Designing a minibinder against avian S100A13

The target is S100 calcium binding protein A13 from birds.

Target sequence: MAAAELTELELAIEKLVTTFLSHAGQEGRKGTLTASEFRDLVQLQLPNLMKDVPSLEEKMQELDVNKDEELKFSEYWRLMGELAKAIRREKAGKK

Starting binder sequence: SEEDEILDMVVREGDRIIEEAERRLERAGYSERAWMRFERILLRLAALLILAAKGLPSRREAERVFRRTRRAVEQI

Here is the predicted structure of the unmutated complex.
């Protein structure tokens, strides 16, 4: 039986979710990222898209609405939305 | 543009759906079953976000995904 190959889009879908879950699961099963897990995720997985972010610490604080120094998936989702919008602007030739 | 509006809607509505799913996951004590349902919800929304970033879904398609996903959240 041949293994099914995922398209580039399907791989992106899987990576979006598993990237968070693989980093968040290291310190338990709360489904959140600590500050260090967030930094690792960005540095290992998003270096190009996040290179224009002046401080990951400030970005973490901005995303962490409840100020408990952990990011839930909904807060990560907001970052993904920001990055998606930035990608669309760059493709449209706007900054 | 309509594509940018759809992307904005997907981000906003996805945020609300995920927050509710997170509340339900917590109430369920992070059981293995609740985690599996939560991950499935995340995968559906991730697919929609990625497509919306490419300008592909219509508004109706996005709203249909929201409705199905909200029903799935109720099962957590």
């Amino acid at each position: 039986m041949a293994a099914a190959e995922l398209t580039e889009l399907e791989l992106a879908i899987e990576k979006l979710v598993t990237t968070f879950l693989s980093h968040a699961g290291q310190e338990g099963r709360k489904g959140t990222l600590t500050a260090s897990e967030f930094r690792d995720l960005v540095q290992l997985q998003l270096p190009n898209l996040m290179k224009d972010v002046p401080s990951l610490e400030e970005k973490m604080q901005e995303l962490d609405v409840n100020k408990d120094e952990e990011l839930k998936f909904s807060e990560y989702w907001r970052l993904m939305g920001e990055l998606a919008k930035a990608i669309r602007r760059e493709k449209a030739g706007k900054k | 543009s309509e594509e940018d509006e759809i992307l904005d809607m997907v981000v906003r509505e996805g945020d609300r759906i995920i927050e509710e799913a997170e509340r339900r996951l917590e109430r369920a004590g992070y059981s293995e079953r609740a985690w599996m349902r939560f991950e499935r919800i995340l995968l559906r929304l991730a697919a929609l976000l990625i497509l919306a970033a490419k300008g592909l879904p219509s508004r109706r398609e996005a709203e249909r995904v929201f409705r199905r996903t909200r029903r799935a959240v109720e099962q957590i």

All structures and binding outcomes here are computed, and would take experiments to confirm.

Is the E22F candidate predicted to be a stronger or weaker binder than the starting design?

Result: Neither, about on par, so the starting design stays. In the binder's first helix, E22 hydrogen bonds to target S74 and the backbone of F73 and S74. Phenylalanine cannot make these bonds, though it still rests against target K72. Binder E19 now pairs with target K72 and hydrogen bonds to S74, which may compensate.

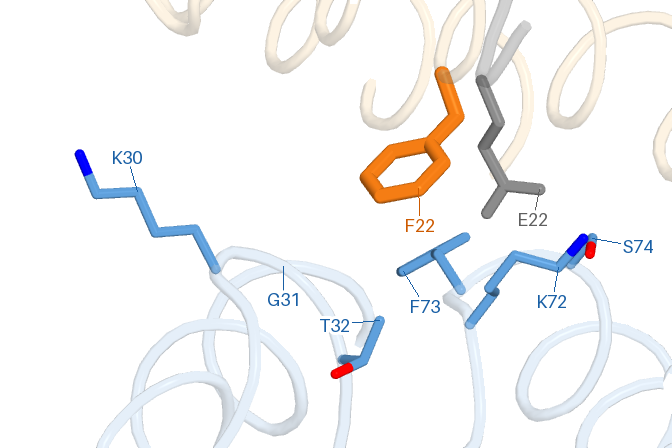
E22F, with the old side chain in gray, the new in orange, and target residues including K72, F73 and S74 in blue. Throughout, dashed lines are the polar contacts of just the one model drawn; only those that persist from model to model count as bonds in the text.

Following D4Q and E39K, how does predicted binding compare with that of the starting design?

Result: It is comparable, and neither substitution is kept. In the first helix, neutral glutamine gives up the salt bridge from binder D4 to target R88. In the second, position 39 leans on target L21 with either charge, plausibly because that contact uses the side chain's carbon stem.

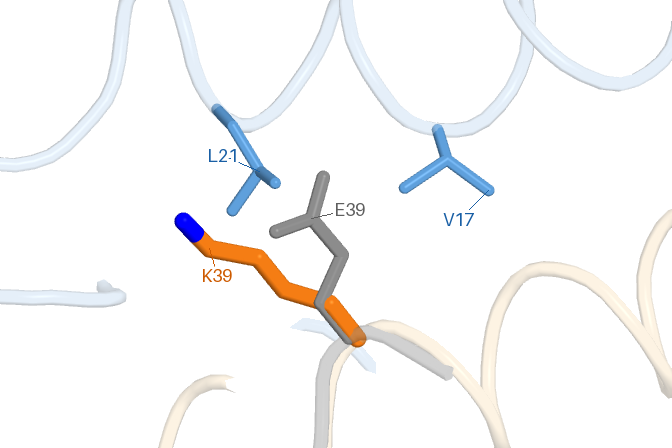
E39K beside target V17 and L21.

True or false: L42F would boost the binder's predicted affinity.

Result: False; predicted affinity goes down, and leucine stays. From the second helix, binder L42 lies against target V17 and F73. Phenylalanine also reaches target Y76, W77 and M80, while binder I50 loses touch with target L16. The larger ring may disturb the neighboring fit, so more contact need not mean a better design.

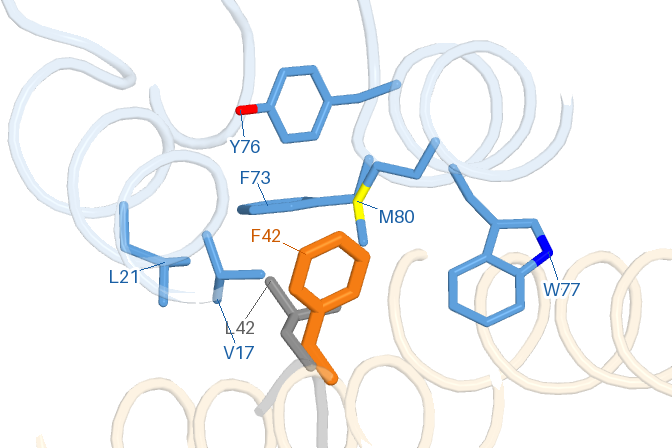
L42F among target V17, L21, F73, Y76, W77 and M80.

Compared with the starting design, does the candidate with F38W and A53L have improved binding in the predictions?

Result: Yes, predicted binding improves, and this becomes the best design so far. Both substitutions lie in the binder's second helix. F38 only grazes target F73, whereas tryptophan settles against target L21. Leucine at 53 keeps alanine's backbone hydrogen bond to target R88 and adds packing against A84, I87 and R88. Each larger side chain plausibly covers more nonpolar surface, but neither can be credited alone.

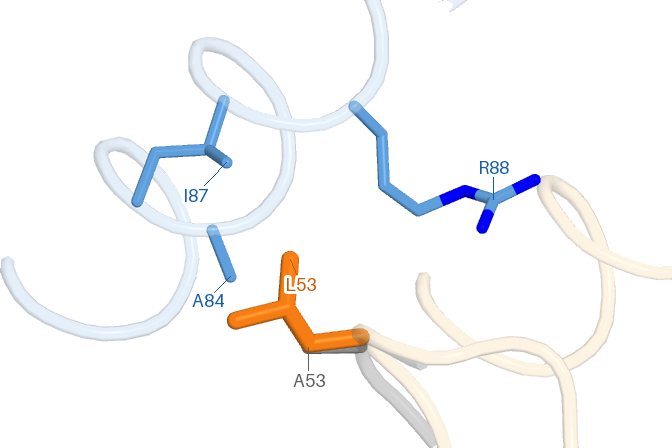
A53L with target A84, I87 and R88.

Is the candidate with E3R and E22R predicted to be the better binder here?

Result: No, predicted worse, and both are dropped. Binder E3 has a salt bridge to target R88, which arginine turns into a meeting of positive charges. Arginine at 22 loses the hydrogen bonds to target F73 and S74 and sits near the positive K72. Repulsion is a likely cause, despite new bonds from binder E19 to target K72 and S74, though each substitution's share is unknown.

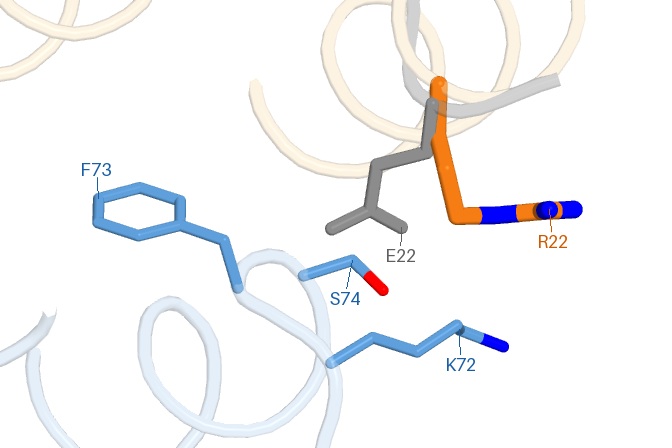
E22R near target K72, F73 and S74.

What effect is L49Y expected to have on affinity?

Result: Predicted affinity decreases sharply, so leucine remains. Binder L49, in the second helix, nestles against target W77 and M80. The tyrosine candidate cannot be placed reliably on the target, leaving its contacts unknown. A bulky ring with a polar hydroxyl may fit this nonpolar spot poorly.

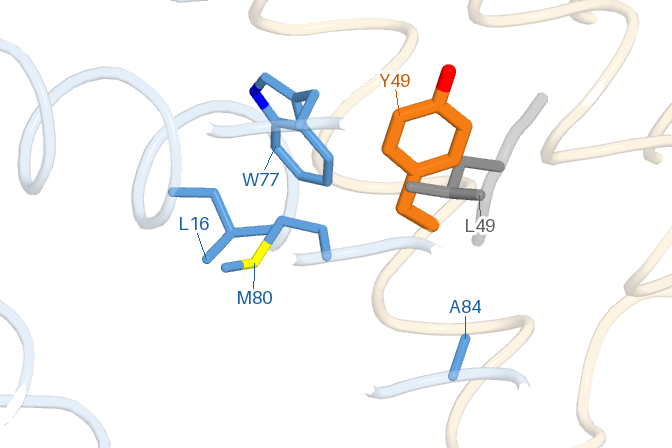
L49Y with target L16, W77, M80 and A84.

Is the L42R candidate predicted to bind more strongly or more weakly than the best design so far?

Result: More weakly, by prediction, and it is set aside. Arginine still meets target V17 and F73, but binder W35, W38 and E39 all lose contact with target L21. A charge is probably unwelcome on this hydrophobic patch. Together with L42F, this suggests that both the size and the nonpolar character of leucine matter.

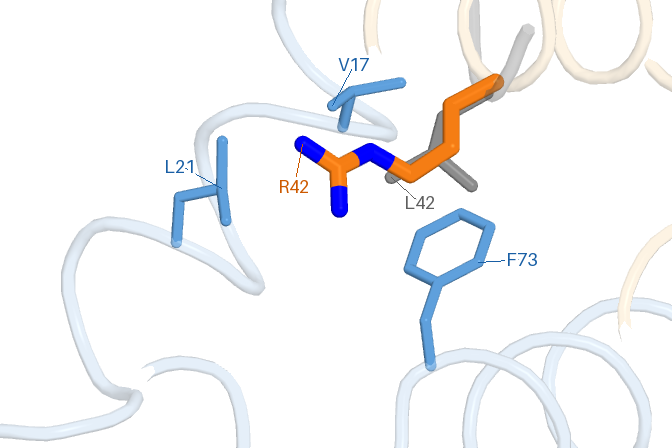
L42R with target V17, L21 and F73.

Following I18K and E39L, how does the binder compare with the best design so far?

Result: It is predicted to bind far worse, and neither is kept. Beforehand, binder I18 in the first helix sits against target F73, S74 and W77, and binder E39 against target L21. Afterward, no dependable bound arrangement emerges. Pressing a charged lysine into an aromatic patch is a plausible cause, but E39L may contribute.

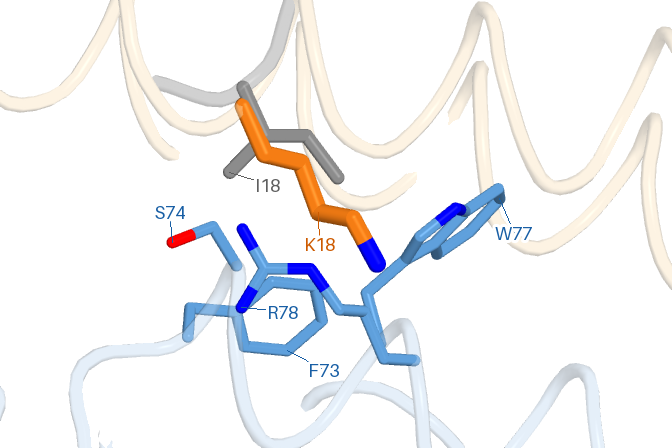
I18K, laid onto the earlier design's pose, with target F73, S74, W77 and R78.

True or false: L45F would raise the computed affinity.

Result: False; computed affinity stays level, and leucine is retained. Either side chain at this second-helix position rests on target W77. Binder V10 gains contact with target W77 and binder A46 with target I13, while binder D15 loses its packing against target R78. There seems to be room for a ring, but no net reward.

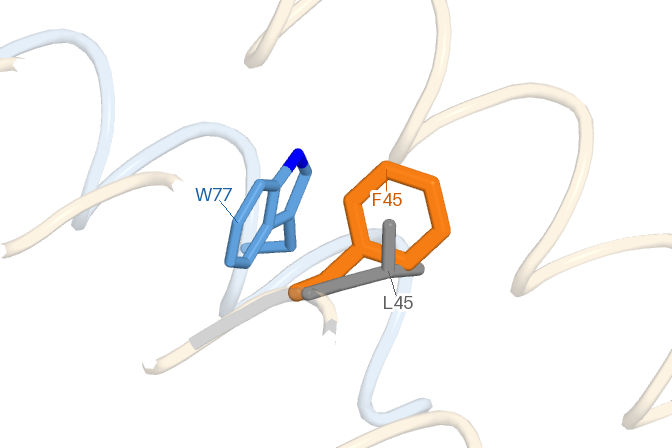
L45F beside target W77.

Compared with the best design so far, does the L53I candidate show improved modelled binding?

Result: No, modelled binding is on a par, so L53 stays. Isoleucine keeps the contact with target A84 and the backbone hydrogen bond to R88, but loses the packing against I87 and R88. Binder L43 also parts from target I13. These particular contacts appear dispensable.

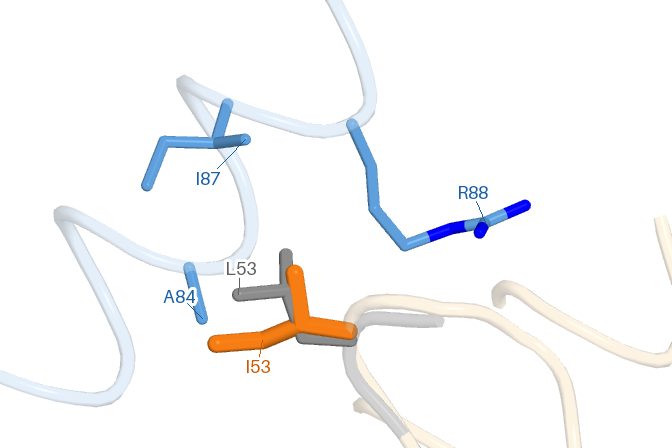
L53I with target A84, I87 and R88.

Is the L43I candidate predicted to be the better binder?

Result: No, predicted worse, and it is discarded. Binder L43, in the second helix, touches target I13 and V17, while isoleucine reaches only V17. The previous candidate loses that same contact without penalty, so contacts alone do not explain this. Isoleucine's branching next to the backbone may suit the helix less well.

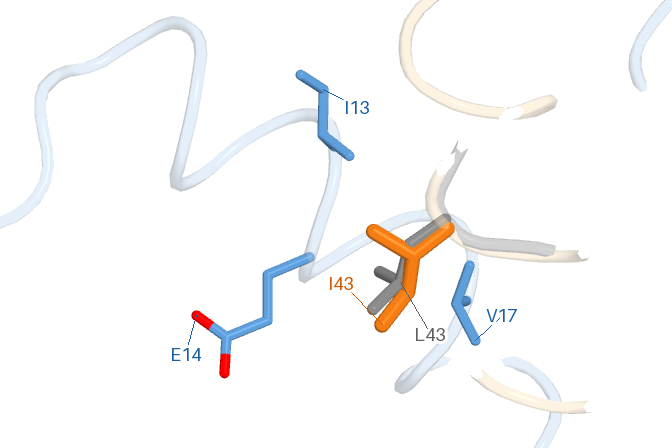
L43I with target I13, E14 and V17.

How does V10W affect the predicted affinity?

Result: Predicted affinity decreases, and valine stays. This first-helix position only brushes target W77, even as tryptophan. Elsewhere, binder D4 and L7 lose their links to target R88 and binder V11 leaves target G81, while binder E3 and D4 gain packing on target R88 and K85 respectively. The bulky ring may shift how the helix sits.

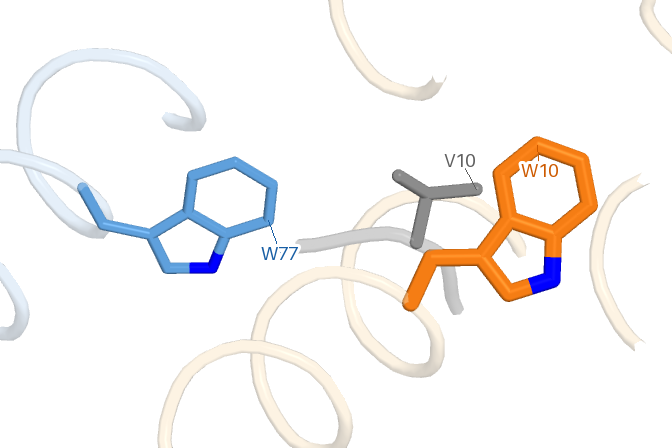
V10W near target W77.

Is the D15I candidate expected to be a stronger or weaker binder than the best design so far?

Result: Stronger, by prediction, and D15I is carried forward. In the first helix, binder D15 lies against target R78 and forms a salt bridge with it. Isoleucine gives up the bridge, keeps the packing and adds target W77. Covering the tryptophan, perhaps helped by a steadier helix, seems to outweigh the lost charge pair.

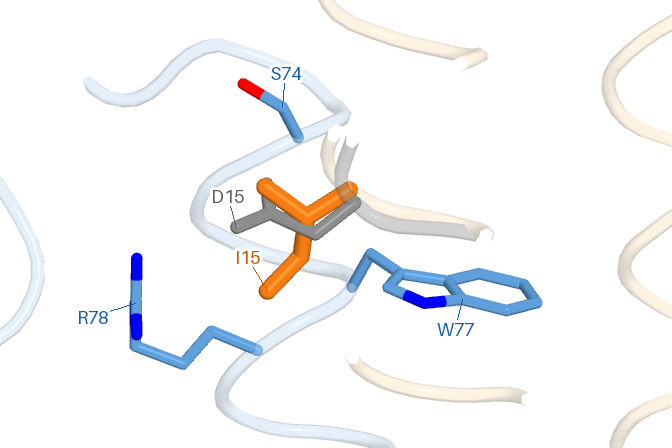
D15I with target S74, W77 and R78.

Following K54L, how does modelled binding compare with that of the best design so far?

Result: Modelled binding is better, and K54L joins the design. Lysine and leucine alike, late in the binder's second helix, only skim target L9 and R88, so the contacts do not explain the gain. Removing a positive charge near target R88 is one possibility.

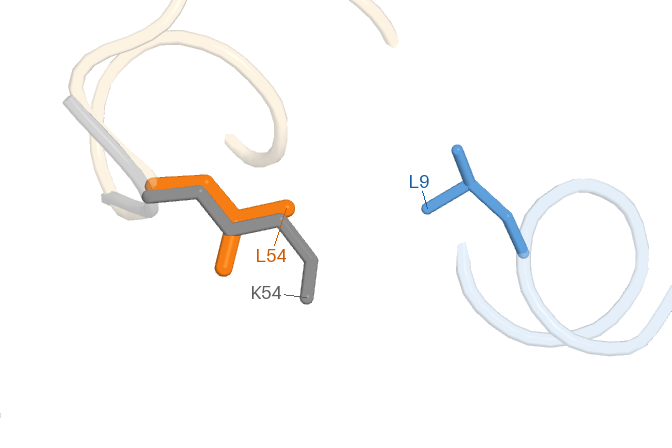
K54L near target L9.

True or false: E19R would boost the expected affinity.

Result: False; expected affinity stays level, and glutamate remains. Binder E19, in the first helix, scarcely reaches target S74, and arginine makes only glancing contact with target V65 and S74. A position this peripheral apparently accepts either charge.

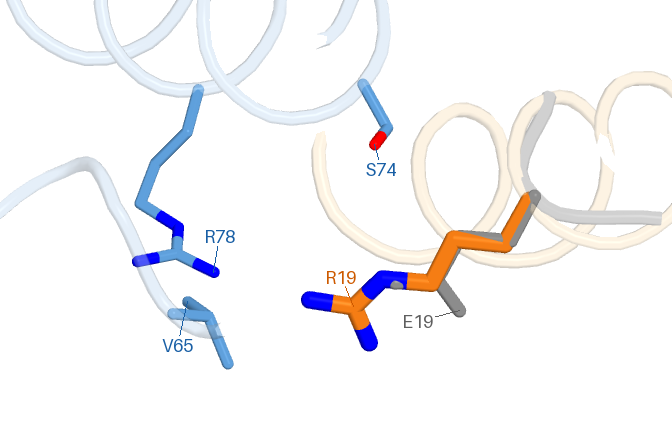
E19R with target V65, S74 and R78.

Compared with the best design so far, does pairing E19R with L43R improve predicted binding?

Result: No, predicted binding is on a par, and neither is adopted. Binder position 19 stays at the fringe. Binder L43 by now rests only on target V17; arginine keeps that contact and adds packing and a salt bridge with target E14. Since E19R alone changes little, L43R appears roughly neutral too, perhaps because the bridge only repays the cost of drawing charges out of water.

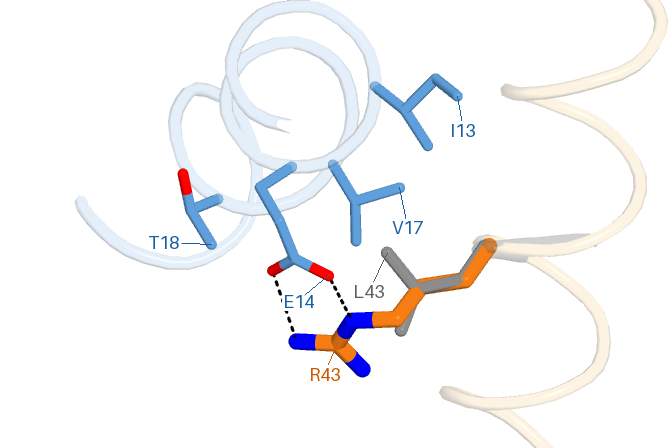
L43R with target I13, E14, V17 and T18.

What does A46Y do to the computed affinity?

Result: Computed affinity falls steeply, and alanine stays. Binder A46, in the second helix, sits against target L16. With tyrosine, no trustworthy model of the complex emerges. The helix probably approaches the target too closely here to admit a large ring.

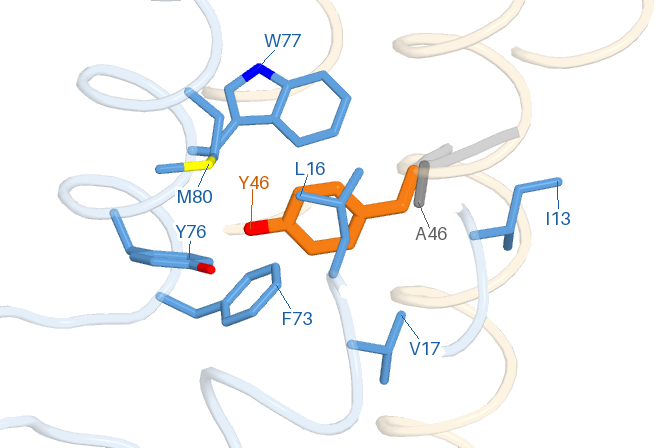
A46Y among target residues including I13, L16, V17 and W77.

The best design overall carries D15I, F38W, A53L and K54L, and is predicted to bind far better than the start.

Final sequence: SEEDEILDMVVREGIRIIEEAERRLERAGYSERAWMRWERILLRLAALLILALLGLPSRREAERVFRRTRRAVEQI

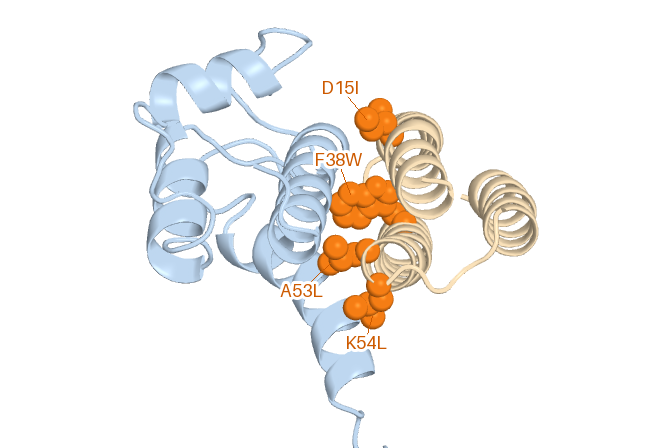
The final complex, with the target in pale blue, the binder in pale orange and the side chains that differ from the start as orange spheres.

What, then, does this target want from a binder? The predictions favor two helices with a closely fitted nonpolar face. Binder I15, I18, L45 and L49 gather around target W77, while binder L42, L43, A46, A47 and I50 cover the stretch around target I13, L16 and V17. Isoleucine is favored over aspartate at binder position 15, and leucine over lysine at 54. Tryptophan at 38 and leucine at 53 are favored as a pair, with isoleucine doing about as well at 53.

Around this face, the favored design keeps acidic E3, D4 and D8 opposite target K85 and R88, and E22 beside target K72 and S74, although uncharged replacements at binder positions 4 and 22 are tolerated. In the binder, the predictions disfavor paired arginines at 3 and 22, tryptophan at 10, phenylalanine or arginine at 42, and isoleucine at 43. They weigh most heavily against tyrosine at 46 or 49 and against I18K combined with E39L.